Q: What is the target, and where does the binder sit on it?

A: The target is a YcfA-like protein. The binder, a nanobody, is modelled against a site formed mostly by helices, with neighbouring strands and loops, where hydrophobic and charged side chains mix.

Q: The target sequence is: MSKILPLPAKKVVKALENIGFEQIRQKGSHLFLRHPDGRTTIVPMHPTEKIGSGMINKIIKDAKITRNEWIELINRLILF

The starting nanobody is: QVQLVESGGALVQPGGSLRLSCAASGFSVRISKMRWYRQAPGKEREWVAGILPLLGITSYEDSVEGRFTISRDDARNTVYLQMNSLKPEDTAVYYCTKTFVGDDDDGEYDYWGQGTQVTVSS

A model of the two together, with the target as the first chain:
Amino acid sequence: MSKILPLPAKKVVKALENIGFEQIRQKGSHLFLRHPDGRTTIVPMHPTEKIGSGMINKIIKDAKITRNEWIELINRLILF
Amino acid sequence: QVQLVESGGALVQPGGSLRLSCAASGFSVRISKMRWYRQAPGKEREWVAGILPLLGITSYEDSVEGRFTISRDDARNTVYLQMNSLKPEDTAVYYCTKTFVGDDDDGEYDYWGQGTQVTVSS
């Protein structure tokens, strides 16, 4: 069974952008993103650290997508 | 791998209606940026309509707004273009596309179907 792995913040942000989220503002290390349909999430932006699976699961929940949809998005970014 | 197959193109009279389908495989339309383009003979491809991932906010080129409707059936993994009040100017090959945005250096990739011919005869 595939698990949610830690990822660099840039990959997480790019996955969110591929499903329509837009970067709105950054306060400190926290990047605020909003989808045109009103969904929001926050991504911690630490260039040398990966975002842990717990935070990624929160982001998936904020985006209201399934685990499989997230894995699909990430697999495309990692492979390319 | 990513495939897009358009269907539903036909010969119709002015004022008629058609529904185009875009069957997608290798990816989920719900989480993808999907668009319709068209290309008339001797002209450049032009954007017609788009549907955003998730809730599916739609947008349209000015010349088709009010006549065309893009929609999505996530269970069938299919995107539609309902075309009403067709005009000779709508004659074109219609293409369904998916846009993927890579890392900063990679830019955007558009995946295109083979197209379906719509002909509106006067």

How should I read the results?

A: Every structure and outcome here is computed, and nothing about binding is measured. Numbering runs sequentially along each chain, without an antibody scheme. Mutations are always in the nanobody, and each variant is compared with the baseline, the best design so far.

Q: What happens with lysine in place of Arg30 and isoleucine in place of Val101?

A: The modelled interface deteriorates. In CDR1, Lys30 keeps arginine's salt bridge to target Glu69 but loses its hydrogen bond to the target's Lys64 backbone. In CDR3, Ile101 retains a backbone hydrogen bond to target Asn18 and adds packing there and on Glu17, while binder Lys33 loses contact with both. Neither mutation can be blamed alone.

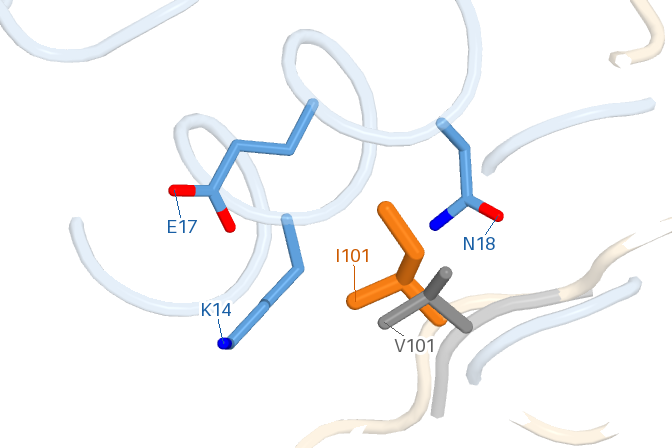
Isoleucine in place of Val101 near target Glu17 and Asn18, with the old side chain gray, the new orange and target residues blue. Here and below, any dashes link polar atoms that lie close in one sampled model; a bond that most other predictions lack is treated as absent in the text.

Q: And threonine in place of Ser28, again with isoleucine in place of Val101?

A: This pair is predicted to be advantageous and becomes the baseline. Thr28 preserves serine's hydrogen bonds to target Glu72, Ile101 adds packing against target Asn18, and binder Asp106 gains a salt bridge to target Lys14. Since both variants contain Ile101, the earlier setback may owe more to Lys30.

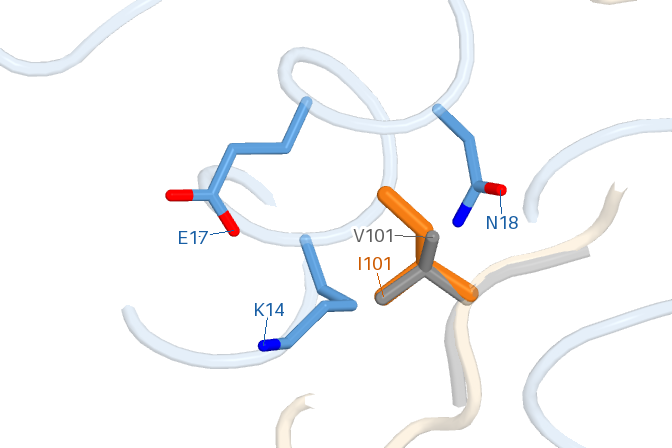
Isoleucine in place of Val101, beside target Lys14, Glu17 and Asn18.

Q: What about tyrosine in place of Ile31?

A: The modelled interface deteriorates sharply. Ile31, in CDR1, nestles among the target's helical residues Ile19, Glu69, Glu72 and Leu73. The variant cannot be placed reliably on the target, perhaps because the ring is too bulky for that space.

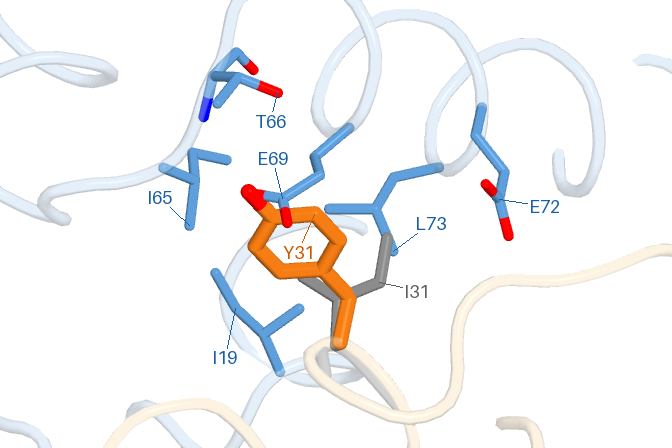
Tyrosine in place of Ile31, overlaid on the baseline pose near target Ile19 and Leu73.

Q: And arginine in place of Ile31?

A: It too is predicted to be severely damaging, and gives no dependable binding arrangement. A long, charged side chain is plausibly a poor partner for target Ile19 and Leu73, which isoleucine meets with plain hydrocarbon.

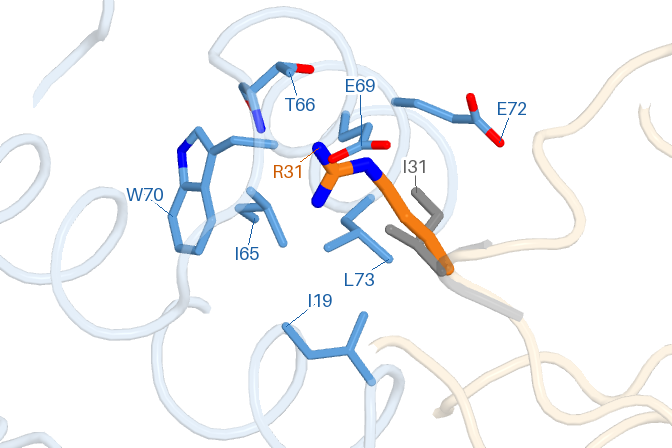
Arginine in place of Ile31, overlaid on the baseline pose near target Ile19, Glu69 and Leu73.

Q: How does threonine in place of Ile31 fare, with threonine in place of Gly102?

A: Again the modelled interface deteriorates greatly, and the nanobody's placement is uncertain. Threonine branches like isoleucine but is smaller and polar, so it may cover the hydrophobic patch poorly. Gly102 only grazes target Lys14, though a side chain there could constrain CDR3 and contribute too.

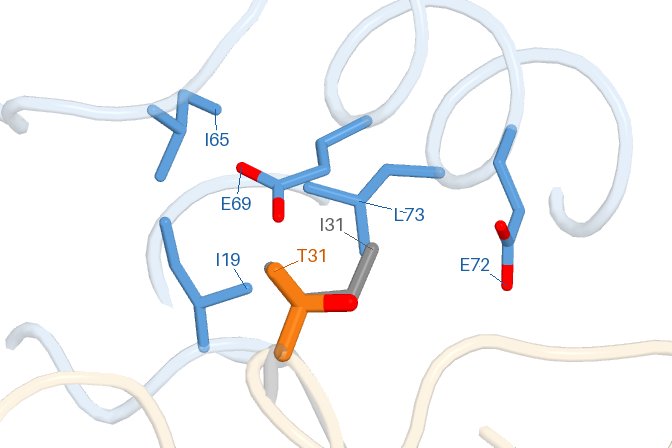
Threonine in place of Ile31, overlaid on the baseline pose near target Ile19, Glu72 and Leu73.

Q: What does glutamate in place of Phe27 do?

A: It is predicted to be highly damaging, with no trustworthy pose. Phe27 only brushes target Glu72 and Arg76, so its contacts hardly explain this. The ring may support CDR1's shape, or the new charge may repel target Glu72.

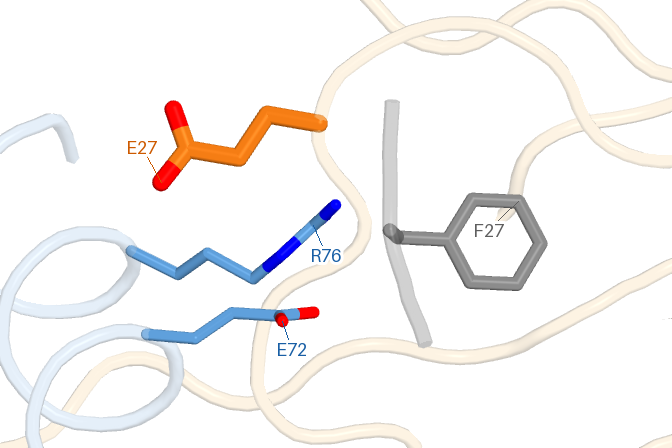
Glutamate in place of Phe27, overlaid on the baseline pose near target Glu72 and Arg76.

Q: What about glutamine in place of Arg30 with aspartate in place of Leu55?

A: The modelled interface deteriorates badly, leaving the new contacts unknown. Neutral glutamine cannot reproduce the salt bridge to target Glu69. Leu55, in CDR2, rests against target Asp37, where aspartate would bring like charges together. Either change could be responsible.

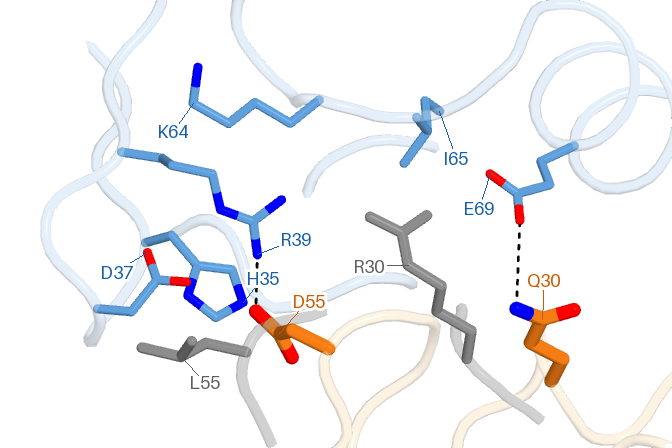
Aspartate in place of Leu55 and glutamine in place of Arg30, with target Asp37, Arg39 and Glu69.

Q: And asparagine in place of Thr28?

A: This mutation is predicted to be damaging, so threonine stays. Asn28 keeps the hydrogen bonds to target Glu72 and adds packing against it, while binder Ser32 gains a hydrogen bond to target Arg76. The contacts do not explain the decline.

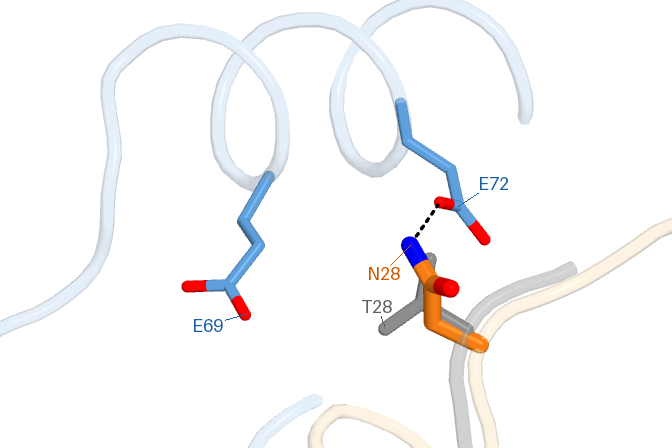
Asparagine in place of Thr28, beside target Glu69 and Glu72.

Q: What comes of tryptophan in place of Lys98 and threonine in place of Ile101?

A: The modelled interface improves, and both enter the baseline. Lys98, in CDR3, holds a positive charge near target Arg76, whereas Trp98 lies against target Arg76 and Phe80, plausibly trading repulsion for packing. Binder Ile31 and Ser32 also gain hydrogen bonds to that arginine, and Ile31 packs against it. Thr101 keeps the backbone bond to target Asn18 and touches target Lys14, which loses its salt bridge to binder Asp106. This variant alone cannot divide the credit.

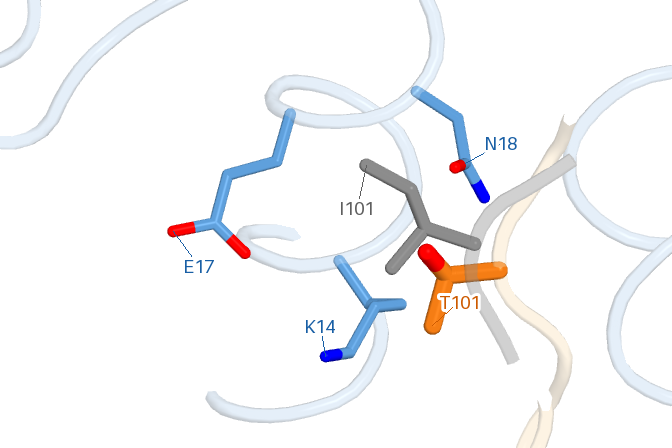
Threonine in place of Ile101, beside target Lys14, Glu17 and Asn18.

Q: What about serine in place of Thr28 with lysine in place of Trp98?

A: Together these reversions are predicted to be very damaging. Ser28 bonds to target Glu72 as threonine does, but Lys98 puts positive charge back beside target Arg76, and binder Ile31 loses its hold on that residue. Binder Asp106 regains its salt bridge to target Lys14, evidently without compensating.

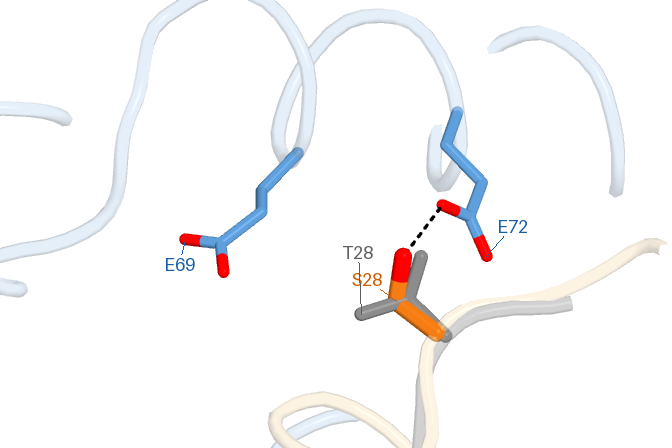
Serine in place of Thr28, beside target Glu69 and Glu72.

Q: And alanine in place of Arg30, with threonine in place of Asp105?

A: The modelled interface deteriorates steeply. Alanine loses both the salt bridge to target Glu69 and the hydrogen bond to the target's Lys64 backbone. Binder position 105 makes no lasting target contact with either side chain, so losing arginine is the likelier cause, though it is not isolated.

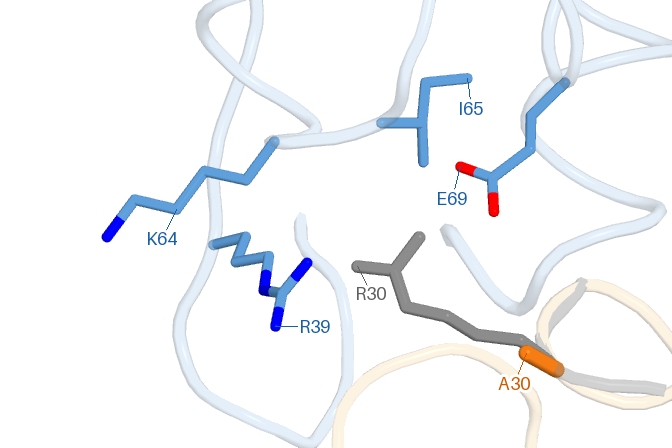
Alanine in place of Arg30, near target Arg39, Lys64 and Glu69.

Q: How about methionine in place of Pro53 and tyrosine in place of Asp105?

A: The combination is predicted to be strongly damaging, and no reliable complex emerges. Pro53 sits against target Ile19 and makes a backbone hydrogen bond to target His35, so its rigid ring may hold CDR2 in a suitable shape. Asp105 has no stable target contact to lose, but a bulky tyrosine there could still interfere.

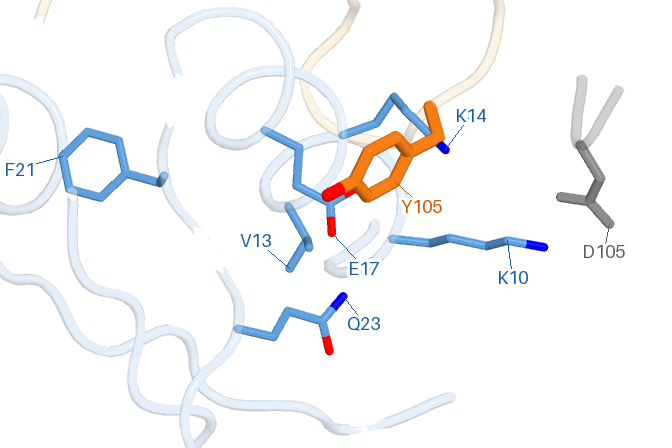
Tyrosine in place of Asp105, overlaid on the baseline pose near target Lys10, Lys14 and Glu17.

Q: What does lysine in place of Trp98 do by itself?

A: The modelled interface deteriorates. Packing on target Arg76 and Phe80 gives way to like charges in proximity, and binder Ile31 and Ser32 lose their contacts with Arg76. This isolates a benefit of tryptophan over lysine. The decline is smaller than when Ser28 accompanies it, suggesting that Thr28 also helps, despite making the same hydrogen bonds as serine.

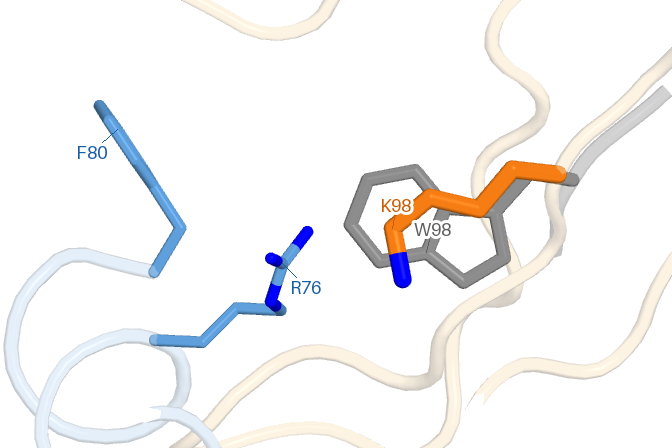
Lysine in place of Trp98, beside target Arg76 and Phe80.

Q: And glycine in place of Leu55?

A: The modelled interface improves greatly, making this the baseline. Glycine gives up leucine's packing against target Asp37 but keeps the backbone hydrogen bond to it, and binder Leu54 now reaches target Ile19 and Ile65. Glycine's small size and backbone freedom may let CDR2 settle its neighbouring leucine onto that hydrophobic surface.

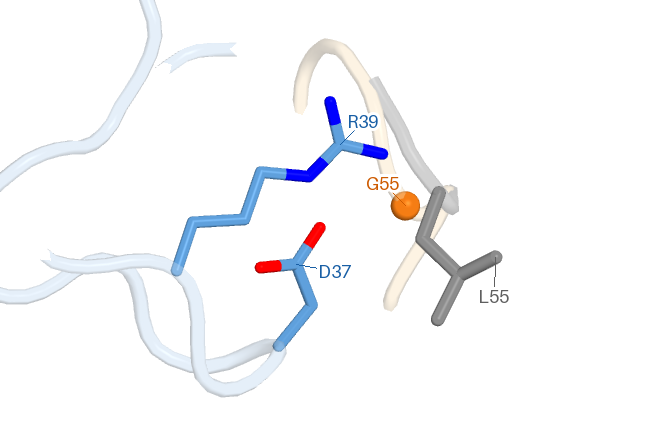
Glycine in place of Leu55, beside target Asp37 and Arg39.

Q: What about tyrosine in place of Arg30 and tryptophan in place of Ile57?

A: These mutations are predicted to be severely damaging. Tyr30 hydrogen-bonds to target Arg39 and leans on Glu69, but lacks arginine's salt bridge and its bond to target Lys64. Trp57 keeps isoleucine's contact with target Pro36 but not Asp37, and binder Leu54 loses target Ile65. The losses could stem from either mutation or both.

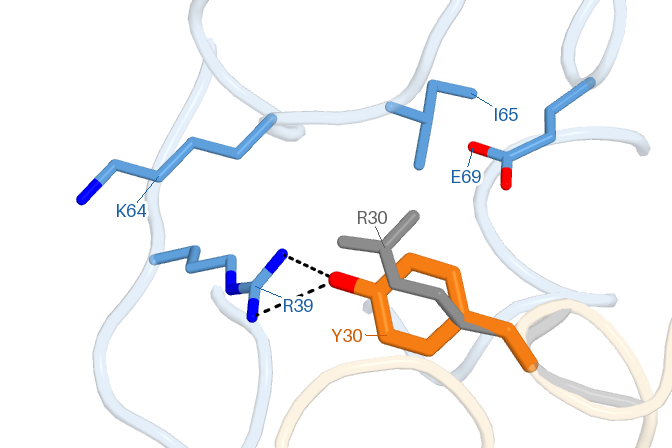
Tyrosine in place of Arg30, near target Arg39, Lys64 and Glu69.

Q: What happens with lysine in place of Thr101?

A: It is predicted to be tolerated, with no clear gain, so the baseline stands. Packing against target Lys14 disappears, as does binder Tyr111's contact with target Phe80. The backbone hydrogen bond to target Asn18 persists, as with valine, isoleucine and threonine, which may explain this position's latitude.

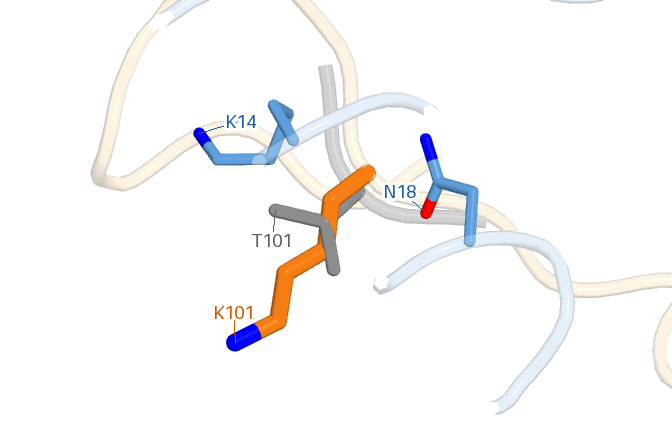
Lysine in place of Thr101, beside target Lys14 and Asn18.

Q: And tyrosine in place of Trp98 with methionine in place of Asp103?

A: The modelled interface fares about the same, and neither mutation is kept. Tyr98 preserves aromatic packing on target Arg76 and adds a hydrogen bond. Met103 exchanges a salt bridge to target Lys11 for packing against the target's Lys10, Lys11, Lys14 and Leu77. Binder Thr101 loses contact with target Lys14, and binder Tyr109 loses its hydrogen bond to the target's Phe80 backbone. Gains and losses may cancel.

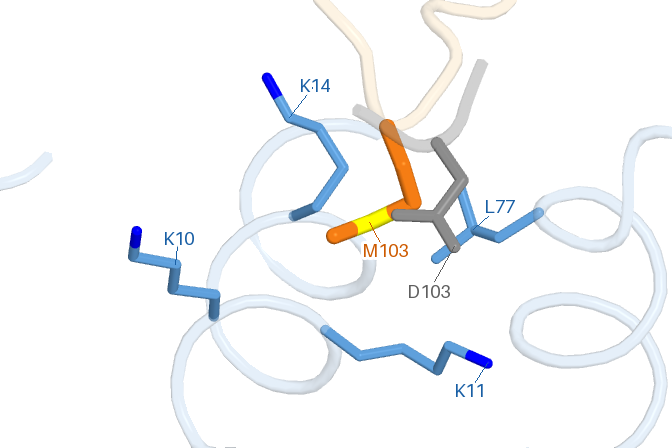
Methionine in place of Asp103, among target Lys10, Lys11, Lys14 and Leu77.

Q: Which design comes out best overall?

A: It has threonine in place of Ser28, glycine in place of Leu55, tryptophan in place of Lys98 and threonine in place of Val101. Its interface is confidently predicted and greatly improved over the start.

Its sequence is: QVQLVESGGALVQPGGSLRLSCAASGFTVRISKMRWYRQAPGKEREWVAGILPLGGITSYEDSVEGRFTISRDDARNTVYLQMNSLKPEDTAVYYCTWTFTGDDDDGEYDYWGQGTQVTVSS

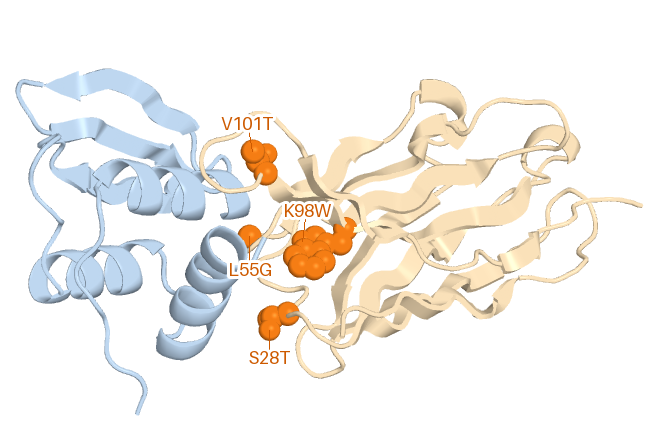
The final complex, with the target pale blue, the binder pale orange and side chains that differ from the start as orange spheres.

Q: What does this target want from a binder?

A: In CDR1, the predictions favor threonine at 28 to bond with target Glu72, arginine at 30 to reach target Glu69 and Lys64, and a compact hydrophobic isoleucine at 31 against target Ile19 and Leu73. In CDR2, they favor Pro53 and Leu54 against target Ile19 and His35, glycine at 55, and Ile57 against target Pro36 and Asp37. In CDR3, they favor an aromatic side chain at 98, joining binder Phe100 on target Arg76. Position 101 accepts varied side chains while keeping its backbone bond to target Asn18.

The predictions argue against bulky or charged residues at binder position 31, glutamate at 27, asparagine at 28 and lysine at 98. Replacing Arg30 or Pro53, or putting aspartate at 55, also looks risky, although that evidence comes only from paired mutations.